Side-chain choices for a nanobody against a bacterial reverse transcriptase domain-containing protein

Our target is a bacterial reverse transcriptase domain-containing protein: MTKASIDLQDLRRRIYVKAKAEPSWRFWGLYVHVCQMETLRATYEMAKENDGAPGIDGVTFEAIETQGVEALLEQLRGELIGRTYQPLPARRQEIPKDGGKVRVLSIPAIRDRVVEGALKLILEPVFEADFQPGSYG

Our starting nanobody, numbered sequentially along the chain, is: QVQLQESGGGLVQAGGSLRLSCVASGRLYDTDLIVWFRQAPGKERKFVAAIWSDKTRYAESVKGRFTISRDNAKNTVHLQMNSLKPEDTAVYYCHSFSFLQGAEYWGKGTQVTVSS

Modelled complex:
Amino acid sequence: MTKASIDLQDLRRRIYVKAKAEPSWRFWGLYVHVCQMETLRATYEMAKENDGAPGIDGVTFEAIETQGVEALLEQLRGELIGRTYQPLPARRQEIPKDGGKVRVLSIPAIRDRVVEGALKLILEPVFEADFQPGSYG
Amino acid sequence: QVQLQESGGGLVQAGGSLRLSCVASGRLYDTDLIVWFRQAPGKERKFVAAIWSDKTRYAESVKGRFTISRDNAKNTVHLQMNSLKPEDTAVYYCHSFSFLQGAEYWGKGTQVTVSS
């Protein structure tokens, strides 16, 4: 865990440096890093630390820990590499708030939090380096 | 396949405001890159504003006047345009890039005309 986190931090630093040096860089080649087990494992642990309610599939962190975290992550990696991953609908939960209004929570399945986290972990350094999307035109 | 549709354009006096909406036919994710571009007649399409996750970027010409925002519950991205100038006159396009699908999508555009 600690070694994987250090290696991942170095990857993110290299992504930042490259994006800063090449502001028009298109980052299509970063997808392979999203798919790595190290990335998925790190984002699973981050999602677990935040410990939210299960999504529409009812799958809890406890159930995943009992059935095997690595098995889930390998399945997700296979789906990502094969481009067959499709996130589930988020679960909607209304929370009452003052004035008779409601706050709507959108609660993704844990597996979908892992994938979203992996994308953010790899892509965030690009946006921190002042990426300019207008370079498409 | 995601389809995007812009709305909220129209004719407005200089100094006025408009709010553009971009509605997706499918689910938009925080990790999708959403960009507003604009194109004046005979000119190149130019970057206006972008949103990715909780991060936003703006062209220098619109900073402080335009605000991009996202409503994931409605699969909608908005562009609030304040203190409009005649130079803001253009067709405004919504563009999305899905990192999960490796695919780009464009709306058909909405006309904004700012008269002096």
């Amino acid at each position: 865990m600690t070694k994987a986190s250090i290696d991942l931090q170095d990857l993110r630093r290299r992504i930042y440096v490259k994006a800063k040096a090449e502001p028009s860089w298109r980052f299509w080649g970063l997808y392979v890093h999203v798919c790595q087990m190290e990335t998925l494992r790190a984002t699973y642990e981050m999602a677990k630390e935040n410990d939210g309610a299960p999504g529409i599939d009812g799958v809890t962190f406890e159930a995943i820990e009992t059935q095997g975290v690595e098995a889930l992550l390998e399945q997700l990696r296979g789906e990502l590499i094969g481009r067959t991953y499709q996130p589930l609908p988020a679960r909607r939960q209304e929370i009452p708030k003052d004035g008779g209004k409601v706050r709507v929570l959108s609660i993704p399945a844990i597996r979908d939090r892992v994938v979203e986290g992996a994308l953010k972990l790899i892509l965030e350094p690009v946006f921190e380096a002042d990426f300019q999307p207008g370079s498409y035109g | 396949q995601v389809q995007l549709q812009e709305s909220g354009g129209g004719l407005v006096q200089a100094g006025g405001s408009l709010r553009l909406s971009c509605v997706a036919s499918g689910r938009l994710y925080d990790t999708d890159l959403i960009v507003w571009f604009r194109q004046a007649p005979g000119k190149e399409r130019k970057f206006v504003a972008a949103i990715w996750s909780d991060k936003t970027r703006y062209a220098e010409s619109v900073k402080g006047r335009f605000t991009i925002s996202r409503d994931n519950a409605k699969n909608t991205v908005h562009l609030q345009m304040n203190s409009l100038k005649p130079e803001d006159t253009a067709v405004y396009y919504c563009h999305s890039f899905s990192f999960l699908q490796g695919a780009e999508y464009w709306g058909k555009g909405t006309q904004v005309t700012v008269s002096s």

All structures here are models, and every effect on binding is a computed estimate, untested by experiment.

The first candidate carries Leu100Pro in the nanobody's CDR3, and computed binding goes down. Leu100 rests against target Tyr85 and Leu119 while its backbone hydrogen-bonds to target Arg83. Proline keeps the packing, but the bond disappears and the pose shifts. Its rigid ring and missing amide hydrogen probably suit this loop poorly, and the starting design remains the incumbent.

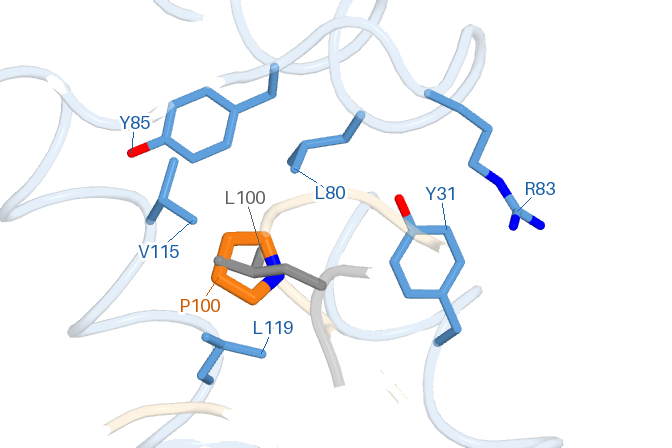
Leu100Pro, with the old side chain gray, the new one orange, and target residues including Arg83, Tyr85 and Leu119 blue. Each close-up shows one of several predicted models, with close polar atoms joined by dashes; the discussion ignores those that don't recur across predictions.

With Lys55Val in CDR2, predicted binding is weaker. The lysine forms salt bridges with target Glu124 and Glu128, whereas valine only grazes target Phe127. It seems to give up the charge pairing without reaching far enough to offer packing in return.

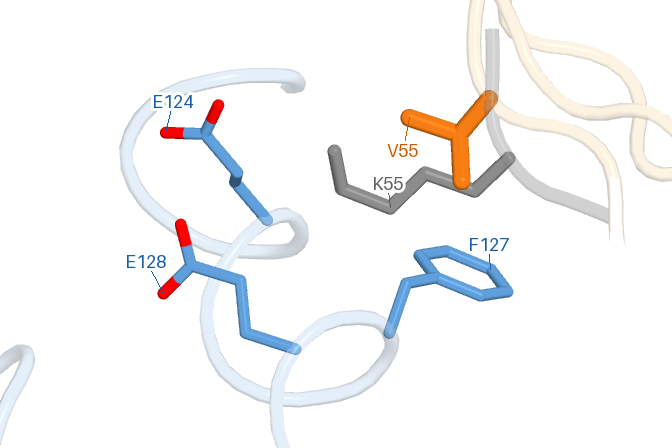
Lys55Val beside target Glu124, Phe127 and Glu128.

Phe97Val/Phe99Glu, in CDR3, is strongly disfavored by the calculation. In the incumbent, Phe97 lies against target Trp28, and Phe99 against target Phe27 and Leu123. The candidate cannot be placed reliably, so we have no new contacts to read. Removing aromatic rings and bringing a charge to a hydrophobic surface are both plausible costs.

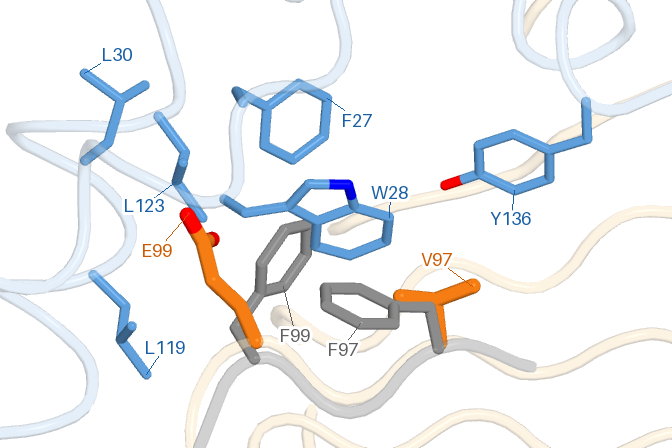
Phe97Val/Phe99Glu laid onto the incumbent's pose, with target Phe27, Trp28, Leu119 and Leu123.

Ser53Arg/Phe97Ser makes the modelled interaction much weaker. In CDR2, Ser53 hardly reaches target Lys120, and arginine only skims that residue and target Glu116. Serine at 97 gives up the packing on target Trp28, and the pose shifts. The missing ring is again a suspect, though it is never removed alone.

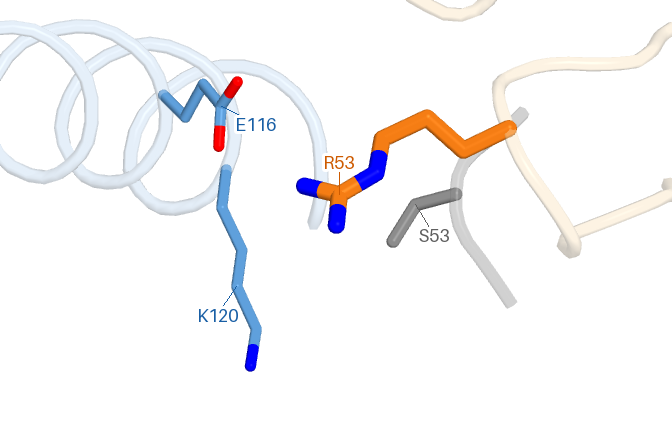
Ser53Arg near target Glu116 and Lys120.

Gln101Arg, in CDR3, is computed to be favorable and gives us a new incumbent. Either side chain makes only glancing contact with target Arg83, so the local contacts do not explain the gain. Elsewhere, binder Arg27 now meets target Pro87, binder Leu33 meets target Phe131, and binder Ser53 hydrogen-bonds to target Lys120, which suggests an indirect effect.

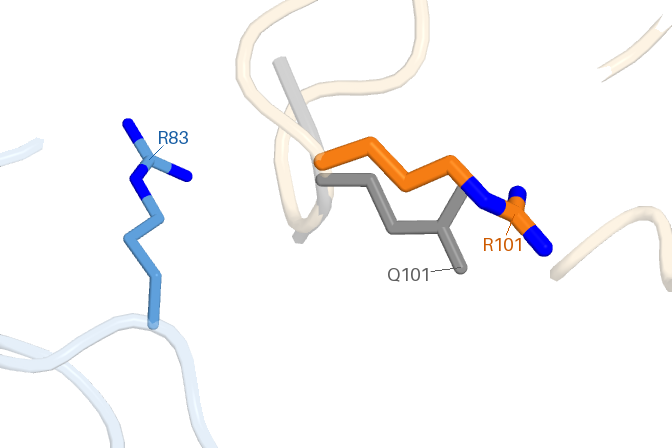
Gln101Arg next to target Arg83.

Computed binding goes down sharply with Trp52Val. This CDR2 tryptophan spreads across target Lys120, Leu123, Glu124 and Phe127, and valine reaches only Phe127. Nearby, binder Lys55 loses its salt bridge to target Glu124. We can infer that this helical face needs a broad side chain to cover it.

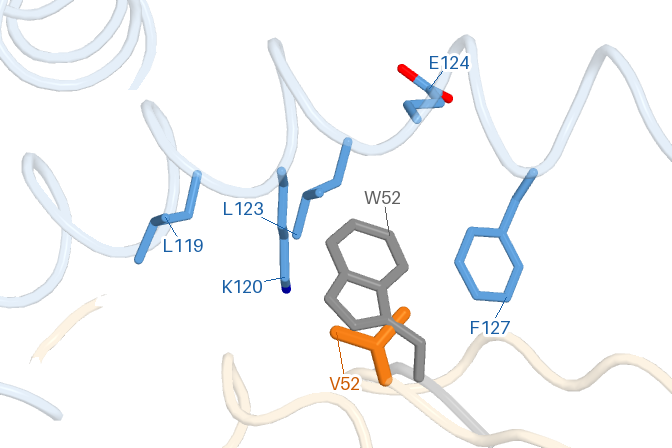
Trp52Val against target Lys120, Leu123, Glu124 and Phe127.

For Leu33Arg/Leu100Trp/Glu104Gln, predicted binding is far weaker. In CDR1, arginine keeps leucine's contact with target Phe127 but loses Phe131. Trp100 reaches further, to target Leu80 and Val115, yet the backbone bonds from binder positions 99 and 100 to target Arg83 vanish. Gln104 gives up glutamate's salt bridge to target Arg26 and hydrogen bond to target Trp28. Any of these losses could contribute.

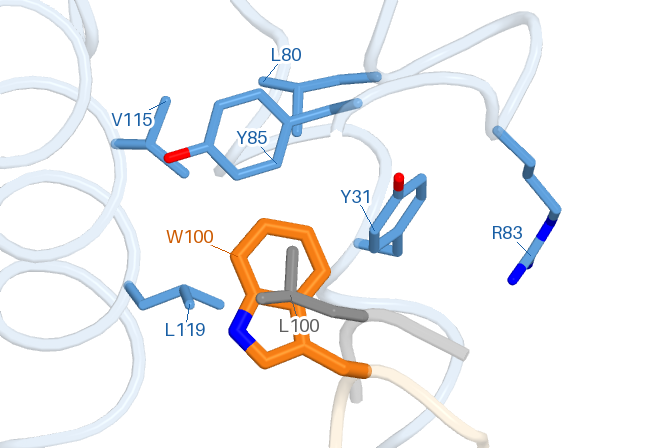
Leu100Trp among target Leu80, Arg83, Tyr85, Val115 and Leu119.

Leu33Asp/Phe97Lys/Leu100Val is computed to be highly unfavorable, and it yields no trustworthy pose. The incumbent's Leu33 sits against target Phe127 and Phe131, its Phe97 against target Trp28 and Tyr136, and its Leu100 against target Tyr85 and Leu119. Charged groups are costly to take out of water, so placing them on these aromatic patches is a likely problem.

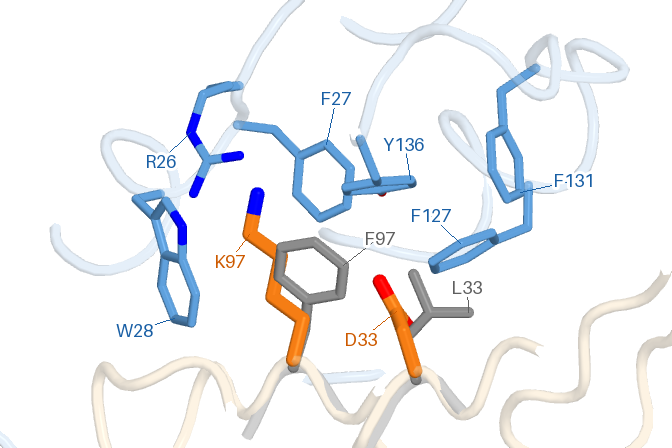
Leu33Asp/Phe97Lys laid onto the incumbent's pose, with target Trp28, Phe127, Phe131 and Tyr136.

With Leu33Trp/Arg57Lys, the modelled interaction gets stronger, and both substitutions join Arg101 in the incumbent. Where leucine touched target Phe127 and Phe131, tryptophan spans Val126, Phe127 and Pro133. In CDR2, Lys57 loses arginine's hydrogen bond to the backbone of target Phe127, but packs against that residue and keeps the salt bridge to target Asp130. A wider ring on a nonpolar patch is an appealing explanation, although we cannot separate the two effects.

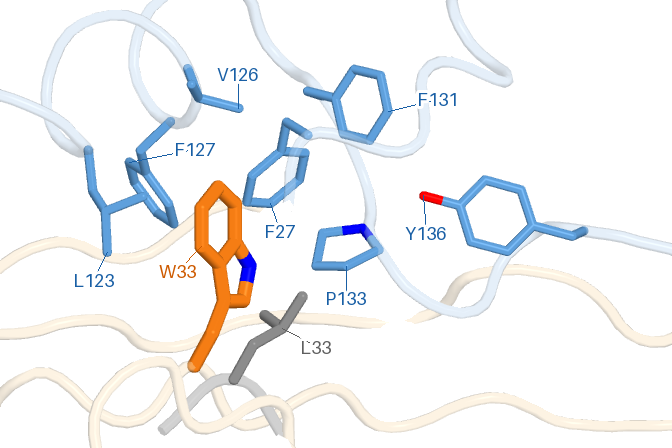
Leu33Trp with target Val126, Phe127, Phe131 and Pro133.

Thr56Leu/Gly102Phe/Ala103Val sends computed binding down steeply. Binder positions 56 and 103 stay at the fringe of the interface, while Phe102 gains packing on target Trp28, Tyr31 and Arg83. However, binder Phe99 and Leu100 lose their backbone bonds to that arginine. Perhaps the added bulk, or the loss of a flexible glycine, distorts CDR3.

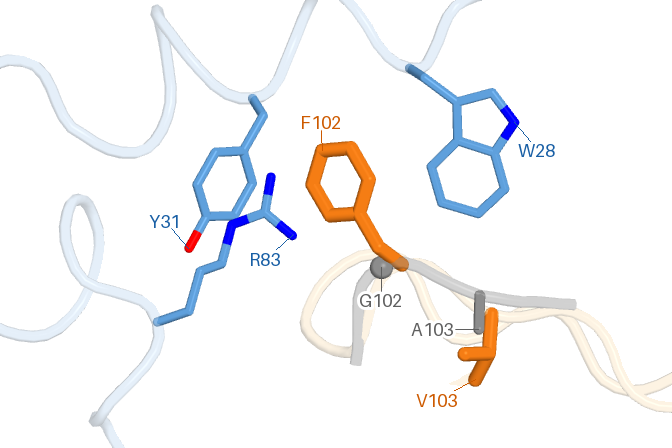
Gly102Phe/Ala103Val near target Trp28, Tyr31 and Arg83.

The calculation disfavors Thr31Leu/His95Tyr. In CDR1, leucine meets target Glu116, Leu119 and Lys120, just as threonine does. In CDR3, tyrosine keeps histidine's contact with target Pro133 and adds Gly134. The visible cost lies elsewhere, as binder Arg27 loses its hydrogen bond to the backbone of target Leu88, which may outweigh the extra packing.

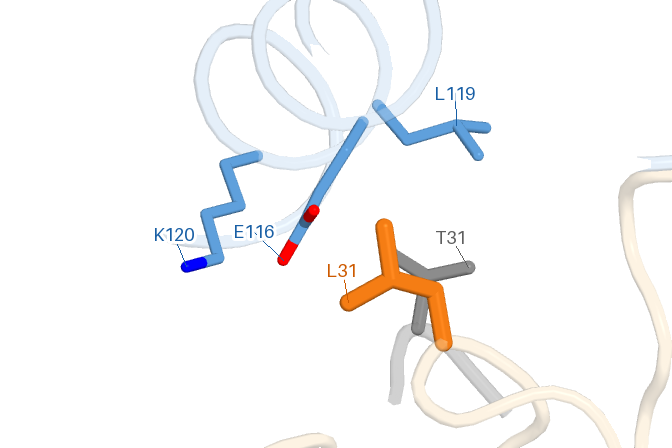
Thr31Leu beside target Glu116, Leu119 and Lys120.

Predicted binding is weaker with Lys57Ser. Serine still touches target Phe127, but it is short and neutral, and the salt bridge to target Asp130 is gone. Contacts around binder Trp33 and Phe37 also rearrange. Since arginine and lysine each make that bridge, a long, positive side chain appears useful here.

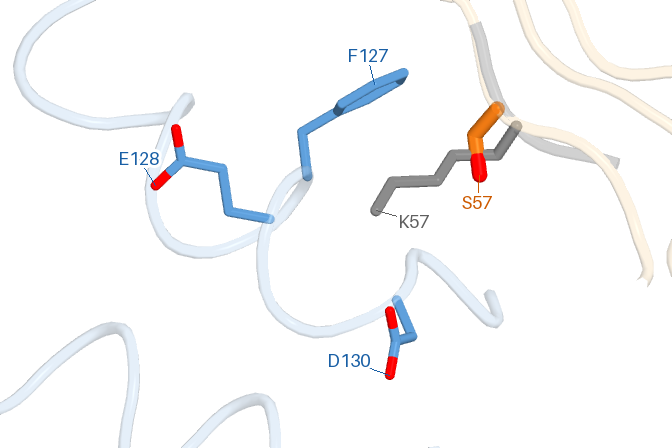
Lys57Ser with target Phe127, Glu128 and Asp130.

Phe99Tyr adds just a hydroxyl, and the modelled interaction gets weaker. In this incumbent, Phe99 nestles among target Phe27, Trp28, Leu30, Tyr31, Val34, Leu119 and Leu123. Tyrosine hydrogen-bonds to the backbone of target Phe27 and Trp28 but loses touch with Leu30, Val34 and Leu119. The new bonds apparently fail to repay a poorer hydrophobic fit.

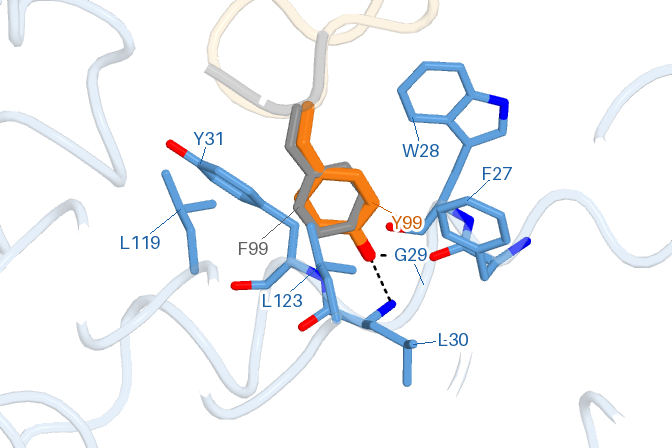
Phe99Tyr among target Phe27, Trp28, Leu30, Tyr31, Leu119 and Leu123.

Trp52Phe/Ser53Val/Lys55Leu is favored by the calculation, and all three pass into the incumbent. Phe52 lets go of target Glu124 but still covers Lys120, Leu123 and Phe127. Val53 trades a hydrogen bond to target Lys120 for packing, and binder Asp54 gains a salt bridge to that lysine. Leu55 loses the bridges to target Glu124 and Glu128 yet stays against Glu124 and Phe127, a fit the shorter valine lacked earlier. This more hydrophobic CDR2 may work as a unit, and no single substitution can claim the gain.

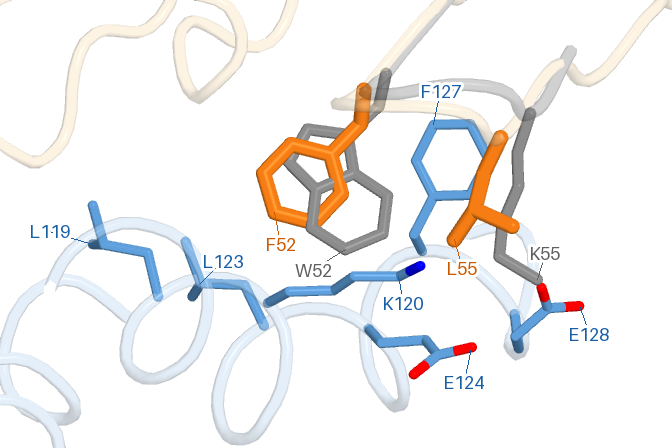
Trp52Phe/Lys55Leu against target Lys120, Leu123, Glu124, Phe127 and Glu128.

Ile51Leu is computed to be unfavorable. Either isomer at this CDR2 position scarcely meets target Phe127. Further away, binder Trp33 and His95 lose target Pro133, and framework Phe47 loses target Gln132. Moving the side chain's branch point may alter how the nanobody supports its binding surface.

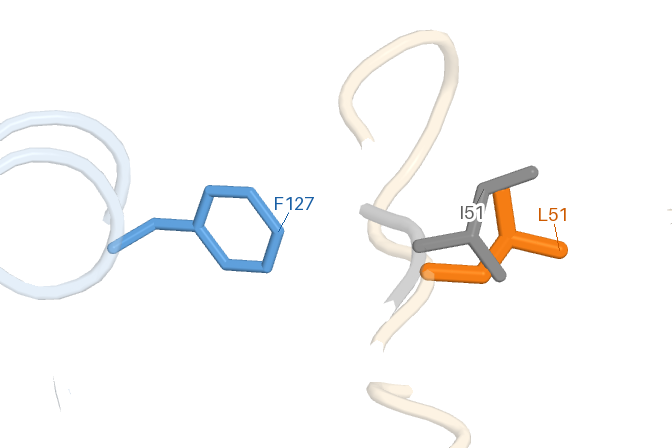
Ile51Leu near target Phe127.

Thr56Tyr/Glu104Asp leaves computed binding essentially unchanged, so the incumbent stays. Tyrosine, like threonine, only brushes target Phe127. Binder Glu104 has no persistent target contact by this stage, and aspartate merely skims target Trp28, which fits the lack of an effect.

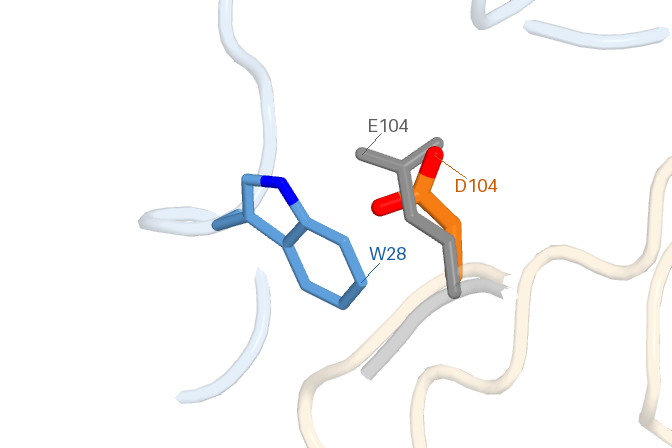
Glu104Asp near target Trp28.

With Ala103Thr in CDR3, computed binding goes down. Neither residue does more than graze target Trp28, so there is no clear local cause. Contacts shift elsewhere, with binder Trp33 exchanging target Pro133 for Phe131, and binder Phe37 and Phe47 losing target Gly134 and Gln132, respectively.

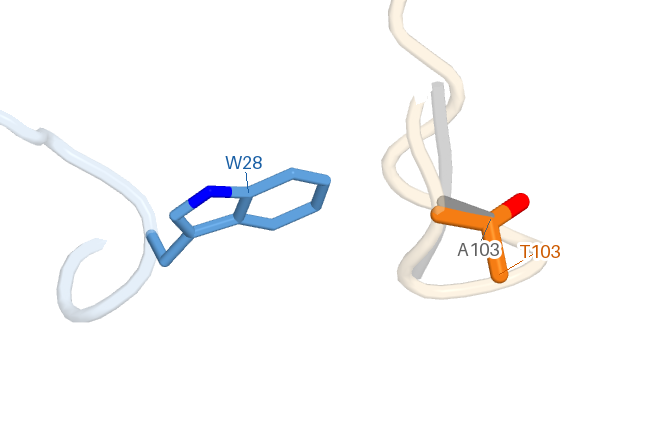
Ala103Thr beside target Trp28.

Ser98Tyr/Leu100Val gives weaker predicted binding. Binder Ser98 is barely in reach of target Trp28, and tyrosine finds only marginal contact with target Tyr85 and Pro87. Val100 preserves the backbone bond to target Arg83 and the packing on Leu119, but loses Tyr85. Leucine's extra reach may matter, though the tyrosine could share the blame.

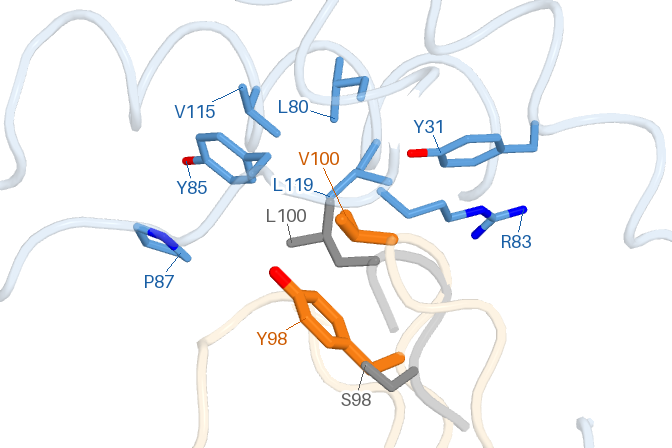
Ser98Tyr/Leu100Val with target Arg83, Tyr85, Pro87 and Leu119.

The best design overall therefore carries Leu33Trp/Trp52Phe/Ser53Val/Lys55Leu/Arg57Lys/Gln101Arg. Its predicted binding is far stronger than that of the starting nanobody, and its interface is modelled with confidence.

Its sequence is: QVQLQESGGGLVQAGGSLRLSCVASGRLYDTDWIVWFRQAPGKERKFVAAIFVDLTKYAESVKGRFTISRDNAKNTVHLQMNSLKPEDTAVYYCHSFSFLRGAEYWGKGTQVTVSS

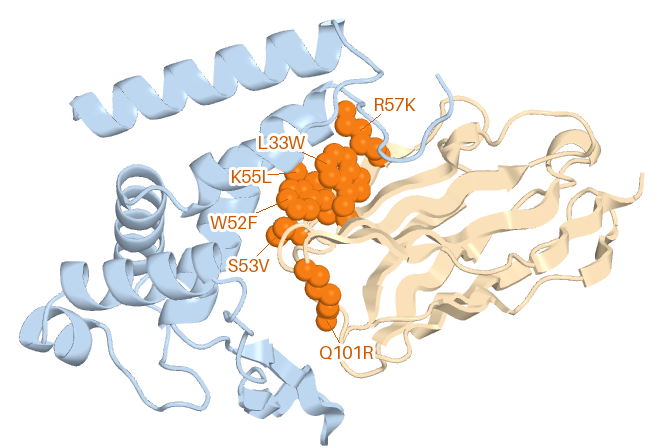
The final complex, with the target pale blue, the binder pale orange, and side chains that differ from the start as orange spheres.

So what does this target want from a binder? The predictions favor aromatic side chains on its hydrophobic patches. In CDR3, that means Phe99 in the pocket lined by target Phe27, Leu30, Val34 and Leu123, and probably Phe97 against target Trp28. Beside them, Leu100 reaches target Tyr85 while the loop's backbone bonds to target Arg83. In CDR1, Trp33 covers target Val126, Phe127 and Pro133.

In CDR2, the predictions favor an aromatic ring at 52, a long side chain at 55 and a positive charge at 57 facing target Asp130, with Phe52, Val53 and Leu55 supported as a set. They also favor Arg101 in CDR3, for reasons that remain unclear.

They argue against charges at binder positions 33, 97 and 99, though those appear only in combinations, and against a hydroxyl on the ring at 99, valine at 52 or 55, and even modest changes to Ile51 or Ala103. Finally, they disfavor extra bulk in CDR3 when it comes at the cost of the backbone bonds to target Arg83.